# Editing an antibody Fv against a PadR-family protein

The target is a bacterial transcription regulator PadR N-terminal domain-containing protein.

Target sequence: MTTGQIAREIHLAFWKVHILHHAEERPIYGQWLLEELRRHGFHVSPGTLYPLLARMSADGWLRAASRSKAPASPKARREFVLTARGARALTELRQQVDELHREVVREAKTKR

Starting Fv, numbered sequentially along its heavy (H:) and light (L:) chains: VH: EVQLVQSGAEVKKPGSSVKVSCKASGGNFSNFGISWVRQAPGQGLEWMGGISPSYDTINYAQKFQGRVTITADESTSTAYMELSSLRSEDTAVYYCARSGSNHKGYYLDSWGQGTLVTVSS VL: NFMLTQPHSVSESPGKTVTISCTRSSGIDDYVLFYWYQQRPGSAPTTVIYRNDVRPSGVPDRFSGSIDSSSNSASLTISGLKTEDEADYYCQSVDRERFLRVFGGGTKLTVL

Backbone model:
Amino acid sequence: MTTGQIAREIHLAFWKVHILHHAEERPIYGQWLLEELRRHGFHVSPGTLYPLLARMSADGWLRAASRSKAPASPKARREFVLTARGARALTELRQQVDELHREVVREAKTKR
Amino acid sequence: EVQLVQSGAEVKKPGSSVKVSCKASGGNFSNFGISWVRQAPGQGLEWMGGISPSYDTINYAQKFQGRVTITADESTSTAYMELSSLRSEDTAVYYCARSGSNHKGYYLDSWGQGTLVTVSS
Amino acid sequence: NFMLTQPHSVSESPGKTVTISCTRSSGIDDYVLFYWYQQRPGSAPTTVIYRNDVRPSGVPDRFSGSIDSSSNSASLTISGLKTEDEADYYCQSVDRERFLRVFGGGTKLTVL
């Protein structure tokens, strides 16, 4: 197993937090998230990502926005926005991520 | 970090068009969107529209639909706003501003210096 | 569509506290977002509060933001007023369904 494979698995495990993080500042959609994940070195299939977004919406962390007003397309891409429930969840999850980073990363540096 | 530098002031006649440029420096142009906001003398800010980093999506405020065209040239890191059929009430300072991480960012976090466009008969 | 209403002007003495209100005419979104900009004469606006209550780096901690969802409103509070705070202040919100940014009419703050 390569370092790249381990890193990919760790990043995949935190996808929901990453999705909520981006949804706080902008609407999100599947194609954009695929490209965002590729920028971090992941090649995630639409068959994995799109059901995840649908589930996060069904569970109330996200909600679908109105269809895009793009004039060239007869069907707008599905966009999602953060709900109030999703925003509260993200606040709690950030505290947990910050604690993990402090213990795993920062404390390792200070003990040198 | 990213600075937005706009083209100089312009004086135009009614019925003509103006094209204002907004050049980004110190960053990767393809990673953020550009919005255009105007401000008439003594008045408030008015959002006109914006363009995404990939140029896939352009949104215009309904008031300007049909008169404004927003484009971008990634190779020069420059966005453009063209306003046609100018009237005296289009006299304003026109700002470009970076919209967060893309065209869909909710707020504007870096602003150009503004371009005064004067429409006089 | 909605409108944002701000007082036309406010004034207060140096060292005191001022609050600038911003009321949204419609309260249909479950996650309401407000942003605040400062504009000094002859200058471009700068962000002083984003996402309701978050200060960007470099903004003094005497600037704070809050929301009141029950009245569909936001407030910018500036404590310990200084003469350099004399400026126009704009609130902004978003129609997330149509991706429209809406500005308030602006408030002129005078420090006397």

All structures and effects here are computed, and none has been confirmed by experiment.

## L:Asp29Ser + L:Asp30Arg

In silico, L:Asp29Ser + L:Asp30Arg should lower affinity for the target. Both CDR-L1 aspartates start out in salt bridges with the target's Arg63 (target residues carry no prefix). The mutant has no reliably modelled binding mode, plausibly because it removes negative charge beside that arginine and adds positive charge. The starting Fv remains the working design.

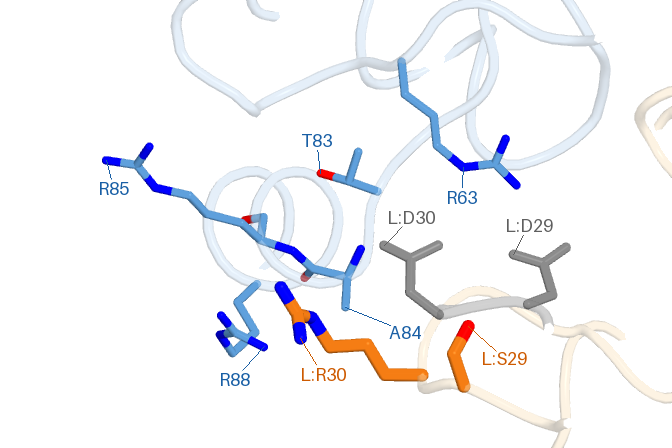
L:Asp29Ser + L:Asp30Arg overlaid on the earlier pose, with old side chains gray, new ones orange and target residues, including Arg63 and Ala84, blue. The close-ups each come from a single predicted structure, whose polar contacts are dashed; some don't hold up in repeat predictions, and the text doesn't count them.

## H:Lys104Glu + L:Glu97Asp

The thing to know about H:Lys104Glu + L:Glu97Asp is that it greatly strengthens the predicted interaction. In CDR-H3, the lysine lies against Arg26 and pairs with Glu79, whereas the glutamate only grazes Arg26 and Pro27. In CDR-L3, the shorter aspartate keeps the salt bridge to Arg63 and the hydrogen bond to Ser66's backbone. It trades contact with Ala65 and a bond to Ser66's side chain for packing against Ser66 and a main-chain hydrogen bond with Arg67.

Elsewhere, H:Asn102 gains a hydrogen bond to Glu36 and L:Tyr31 meets Thr83, while L:Asp30 loses its salt bridge. Less repulsion near Arg26 or a closer CDR-L3 fit could explain the gain, but neither edit is tested alone. Both enter the working design.

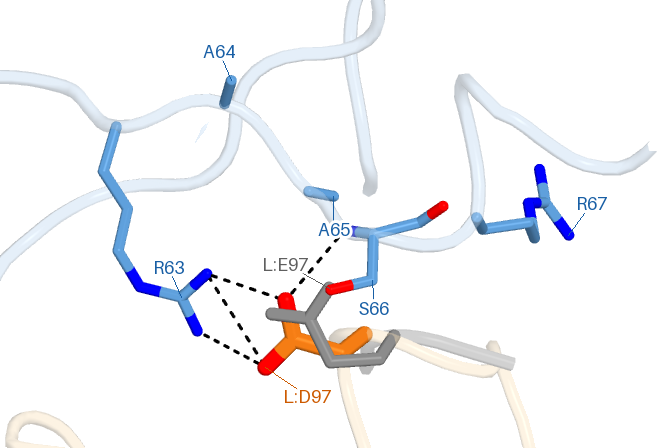
L:Glu97Asp beside the target stretch from Arg63 to Arg67.

## L:Asp30Tyr

Predicted binding under L:Asp30Tyr is severely impaired. The aspartate rests against Ala84 and hydrogen-bonds to its backbone, and with tyrosine the Fv cannot be placed with confidence. A bulky ring probably cannot reproduce the short reach of a carboxylate to the main chain. L:Asp30 stays.

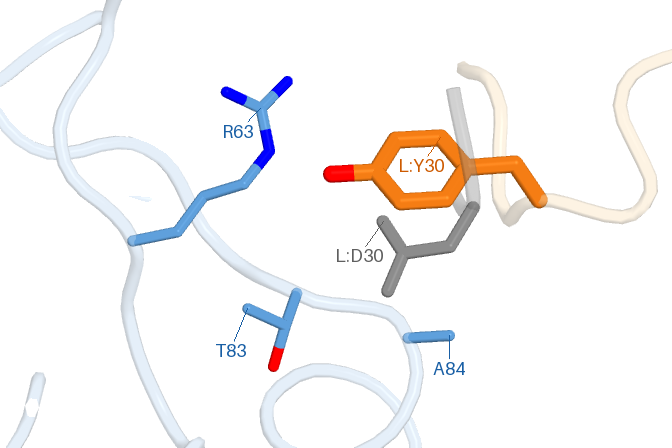
L:Asp30Tyr overlaid on the earlier pose, near Arg63, Thr83 and Ala84.

## H:Gly105Leu + L:Arg96Trp

H:Gly105Leu + L:Arg96Trp is expected to leave the Fv binding far less tightly. The CDR-H3 glycine only brushes Glu25 and Arg26. The CDR-L3 arginine, though close to the similarly charged Arg63, lies against Val81 and hydrogen-bonds to the backbone of Leu82.

No dependable complex emerges for the mutant. Leucine may crowd or stiffen its loop, and tryptophan may miss the backbone bond, but these effects cannot be separated. Neither edit is kept.

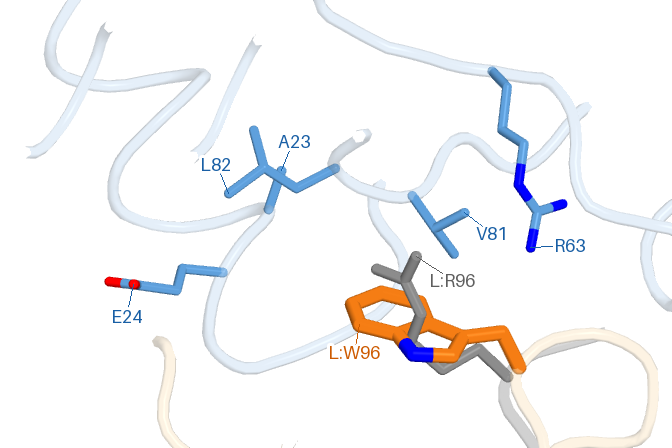
L:Arg96Trp overlaid on the earlier pose, near Glu24, Arg63, Val81 and Leu82.

## H:Asn102Trp

In silico, H:Asn102Trp should not appreciably alter affinity. This CDR-H3 asparagine touches Trp32, bonds to it through its own backbone and also hydrogen-bonds to Glu36. Tryptophan spreads across Trp32, Glu35, Glu36 and Arg39, and its backbone bonds to Arg26 instead.

H:Tyr55 gains contact with Trp32, but H:Asp56 loses a salt bridge to Arg77 and H:His103 leaves Arg26. The added packing seems only to offset the losses, and the working design keeps asparagine.

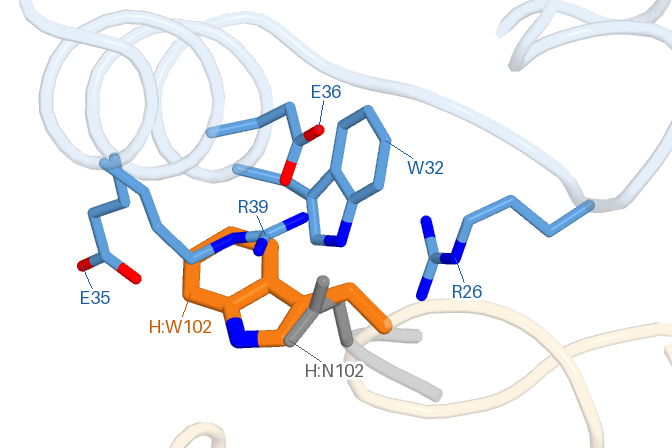
H:Asn102Trp with Arg26, Trp32, Glu35, Glu36 and Arg39.

## H:Gly33Asp

The thing to know about H:Gly33Asp is that it strengthens the modelled interaction. Glycine at this CDR-H1 position makes no lasting contact, whereas aspartate forms a salt bridge with Arg26. The Fv shifts on the target, so that H:Ser52 hydrogen-bonds to Arg26, while H:Tyr55 lies against that arginine and bonds to Tyr29 through its own backbone.

The links from H:Asp56 to Arg77, H:Asn102 to Glu36 and H:His103 to Arg26 disappear. Giving the arginine a countercharge and a surrounding pocket appears to be worth more. The edit joins the working design.

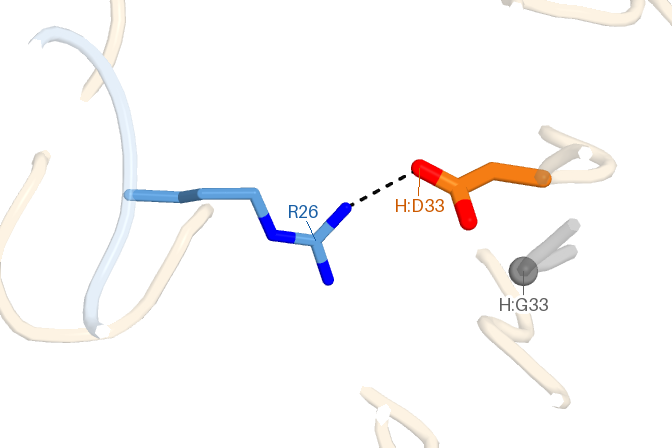
H:Gly33Asp with the target's Arg26.

## L:Tyr35Lys + L:Phe99Asp

Computed binding under L:Tyr35Lys + L:Phe99Asp is greatly impaired. The CDR-L1 tyrosine hydrogen-bonds to Glu25, and the CDR-L3 phenylalanine covers Glu25 and Arg26. Although the new charges look complementary to those residues, the mutant settles into no convincing arrangement. One reading is that this patch depends on the reach and surface of the rings, which charge alone cannot replace. Either edit could be responsible, and both are dropped.

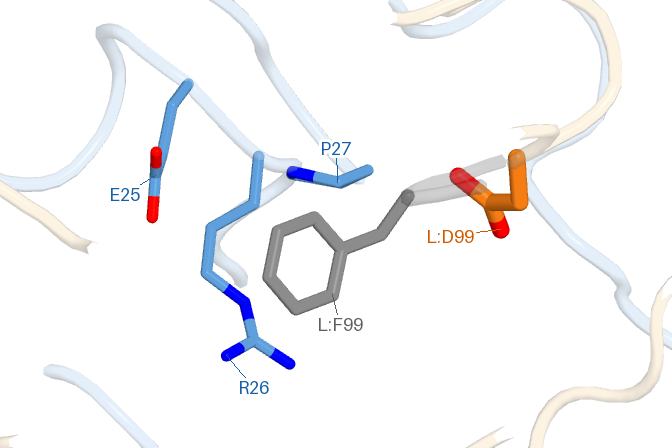
L:Phe99Asp overlaid on the earlier pose, near Glu25, Arg26 and Pro27.

## H:Thr57Ile + L:Arg96Tyr

By prediction, H:Thr57Ile + L:Arg96Tyr leaves the Fv binding much less tightly. The CDR-H2 threonine now only skims Arg26 and Arg77. L:Arg96 is more involved, bonding to the backbones of Glu24 and Leu82 while lying along Glu25 and Val81.

The mutant's placement is too uncertain to show new contacts. As with tryptophan, an aromatic ring may be a poor substitute for arginine's flexible reach and hydrogen-bond donors, though both mutants carry a second edit. The working design is unchanged.

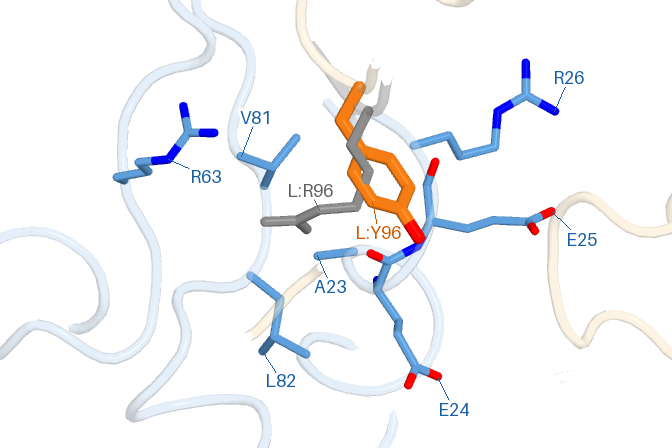
L:Arg96Tyr overlaid on the earlier pose, near Glu24, Glu25, Val81 and Leu82.

## L:Phe99Tyr

In silico, L:Phe99Tyr should leave affinity about where it is. The ring stays against Arg26 but no longer covers Glu25, while L:Arg51 in CDR-L2 gains packing with Glu24. The site seems to accommodate the extra hydroxyl without making use of it. Phenylalanine is retained.

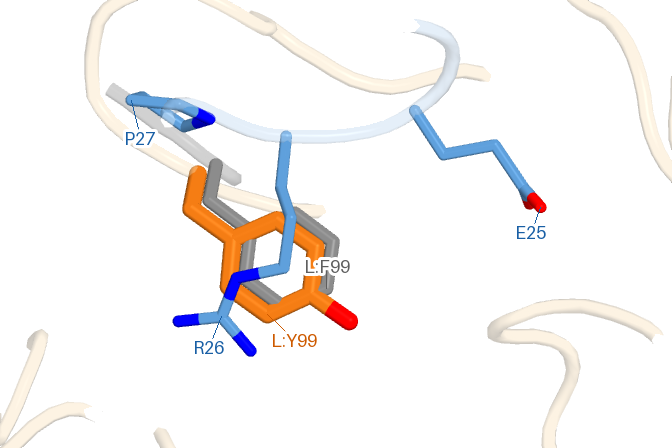
L:Phe99Tyr beside Glu25, Arg26 and Pro27.

## L:Tyr31Phe + L:Val94Ala

The thing to know about L:Tyr31Phe + L:Val94Ala is that it sharply weakens the predicted interaction. The CDR-L1 tyrosine sits against Glu24, Ala84 and Ala87 and hydrogen-bonds to Glu24. Phenylalanine keeps that packing and adds Leu82 and Thr83, but loses the bond. In CDR-L3, alanine gives up valine's faint contact with Glu25.

The missing hydroxyl is a plausible cause, although the smaller alanine could also leave its loop less well supported. Neither edit goes forward.

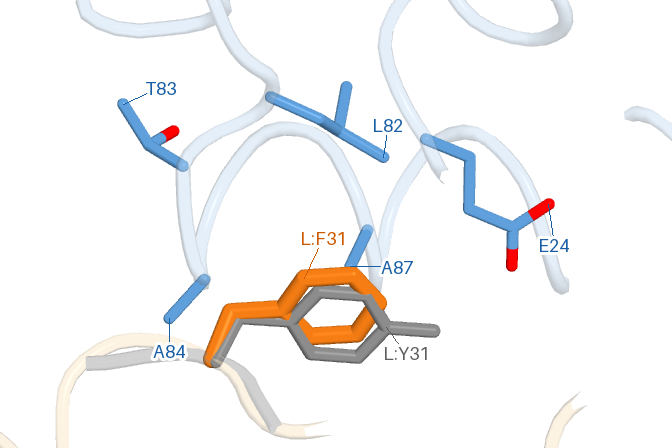
L:Tyr31Phe among Glu24, Leu82, Thr83, Ala84 and Ala87.

## L:Tyr35Leu

Modelled binding under L:Tyr35Leu is badly impaired. The hydrogen bond to Glu25 vanishes, leucine finds no stable partner, and the Fv docks differently. Because this edit comes alone, it ties the loss to this position. Leucine is shorter and has no hydroxyl, which suggests that the bond to Glu25 helps orient the Fv. The tyrosine stays.

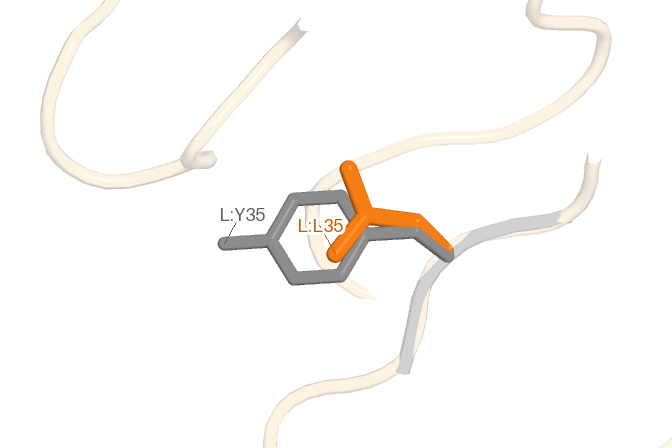
L:Tyr35Leu with the earlier Fv overlaid on the new pose and no target residue near enough to draw.

## H:Ile58Val + L:Asp97Ile

H:Ile58Val + L:Asp97Ile is predicted to leave the Fv holding the target far less tightly. H:Ile58 in CDR-H2 has no persistent target contact. L:Asp97, by contrast, pairs with Arg63, nestles against Ala65 and Ser66, and hydrogen-bonds to both the backbone and side chain of Ser66.

The mutant yields no trustworthy docking. Isoleucine cannot supply the aspartate's charge or side-chain hydrogen bonds, making that edit the likelier cause, though it is not isolated. Both are discarded.

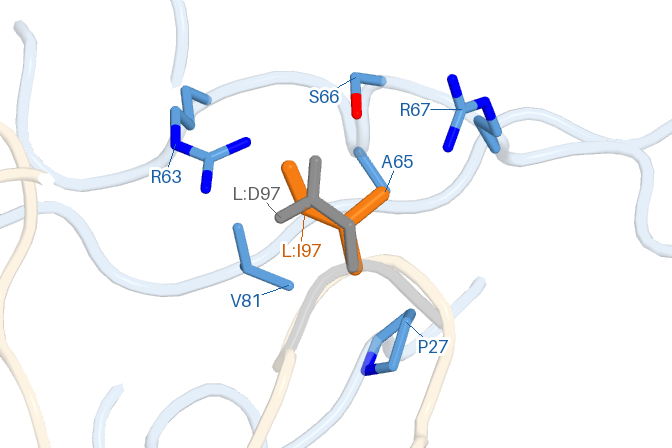
L:Asp97Ile overlaid on the earlier pose, near Arg63, Ala65, Ser66 and Arg67.

## H:Tyr106Leu

In silico, H:Tyr106Leu should lower affinity a great deal. The CDR-H3 tyrosine lies against Glu25, whereas leucine meets Tyr50 in a differently arranged complex. A branched, wholly nonpolar side chain may be a poor neighbor for the charged Glu25. The working design keeps tyrosine.

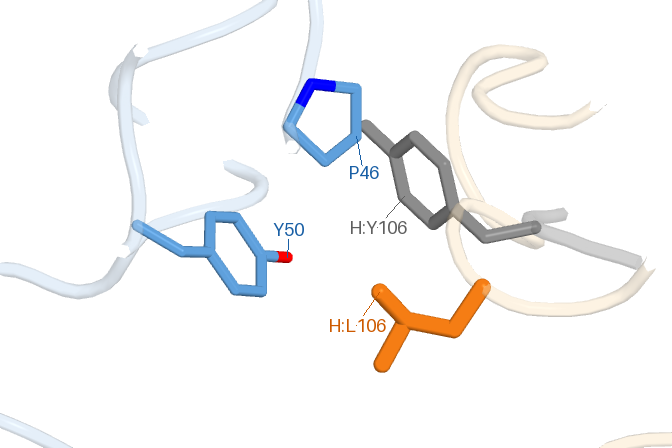
H:Tyr106Leu near Pro46 and Tyr50, with the earlier Fv overlaid on the new pose.

## H:Ile58Leu

The thing to know about H:Ile58Leu is that it weakens the computed interaction. Neither side chain consistently touches the target, so the effect appears indirect. H:Ser52 loses its bond to Arg26, and L:Leu33 comes away from Glu24 and Glu25. H:Gly105 and H:Tyr106 gain main-chain hydrogen bonds with Glu25, but H:Glu104 now brings its negative charge close to that same glutamate. The repulsion and lost contacts may outweigh the new bonds, and the edit is not kept.

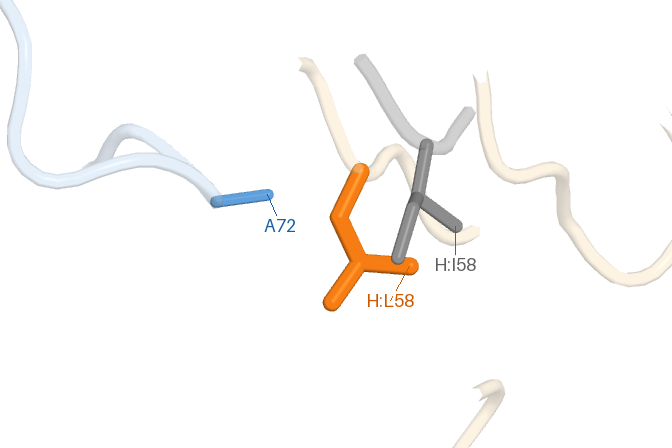
H:Ile58Leu with the target's Ala72.

## H:Tyr106Gln

Predicted binding under H:Tyr106Gln is essentially preserved. Glutamine rests against Glu25 as tyrosine does, so an aromatic ring appears dispensable. Unlike leucine, both residues end in a polar group, which may suit this charged surface. With no clear gain, the working design is unchanged.

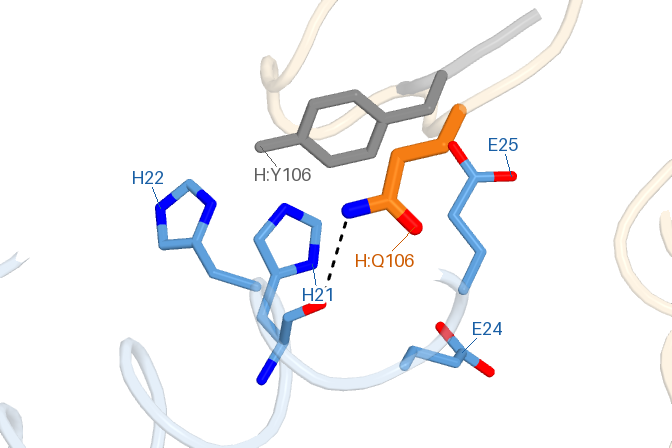
H:Tyr106Gln beside His21, His22, Glu24 and Glu25.

## L:Tyr31His + L:Arg101His

L:Tyr31His + L:Arg101His is expected to leave the Fv binding much more loosely. Tyrosine's contacts with Glu24, Ala84 and Ala87 are lost as the complex rearranges. L:His31 instead lies against Arg67, Arg77 and Arg78 and bonds to the backbone of Arg77.

Histidine may be too short to maintain the bond to Glu24. Neither L:Arg101 nor its replacement steadily touches the target, but an indirect effect on CDR-L3 remains possible. Both edits are set aside.

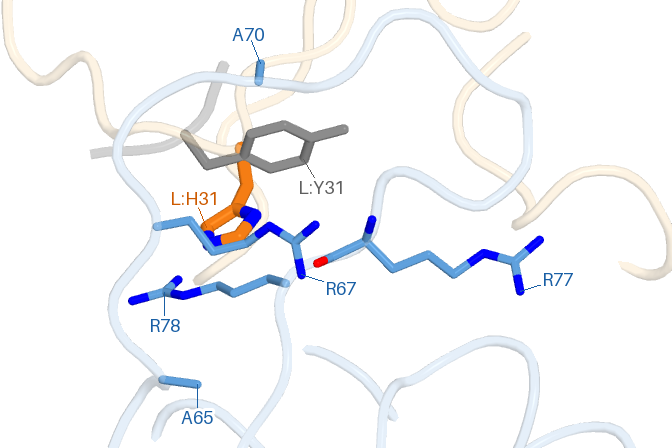
L:Tyr31His near Arg67, Arg77 and Arg78, with the earlier Fv overlaid on the new pose.

## The final design and what the target favors

The best design in the series carries H:Gly33Asp + H:Lys104Glu + L:Glu97Asp. Its interface is confidently modelled, and its predicted binding is far better than that of the starting Fv.

Final sequence: VH: EVQLVQSGAEVKKPGSSVKVSCKASGGNFSNFDISWVRQAPGQGLEWMGGISPSYDTINYAQKFQGRVTITADESTSTAYMELSSLRSEDTAVYYCARSGSNHEGYYLDSWGQGTLVTVSS VL: NFMLTQPHSVSESPGKTVTISCTRSSGIDDYVLFYWYQQRPGSAPTTVIYRNDVRPSGVPDRFSGSIDSSSNSASLTISGLKTEDEADYYCQSVDRDRFLRVFGGGTKLTVL

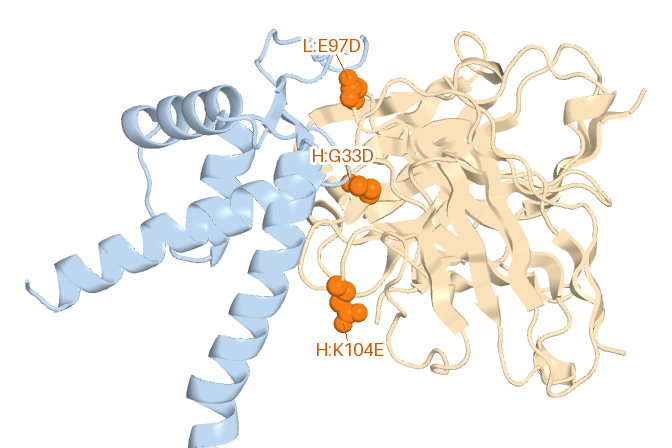
The whole final complex, with the target pale blue, the Fv pale orange and the side chains that differ from the start as orange spheres.

The predictions favor short acidic side chains facing the target's arginines: H:Asp33 at Arg26, supported by H:Ser52 and H:Tyr55, and L:Asp29 and L:Asp97 at Arg63. They also favor L:Asp30 against the backbone of Ala84. The benefit of H:Asp33 is seen on its own, whereas H:Glu104 and L:Asp97 show their advantage only as a pair.

Around Glu24 and Glu25, the preference is for long side chains that donate hydrogen bonds. The case is clearest for L:Tyr35, and paired edits suggest the same for L:Tyr31 and for L:Arg96, which links the backbones of Glu24 and Leu82. There is some latitude elsewhere, since L:Phe99 tolerates tyrosine, H:Tyr106 tolerates glutamine and, before H:Asp33 is added, H:Asn102 tolerates tryptophan.

The predictions argue against a bulky ring in place of L:Asp30 and against leucine in place of L:Tyr35, H:Tyr106 or even the non-contacting H:Ile58. More tentatively, they disfavor removing the acids around Arg63 or replacing L:Arg96 with an aromatic residue. Overall, they favor matched charges and well-placed hydrogen bonds over extra nonpolar surface.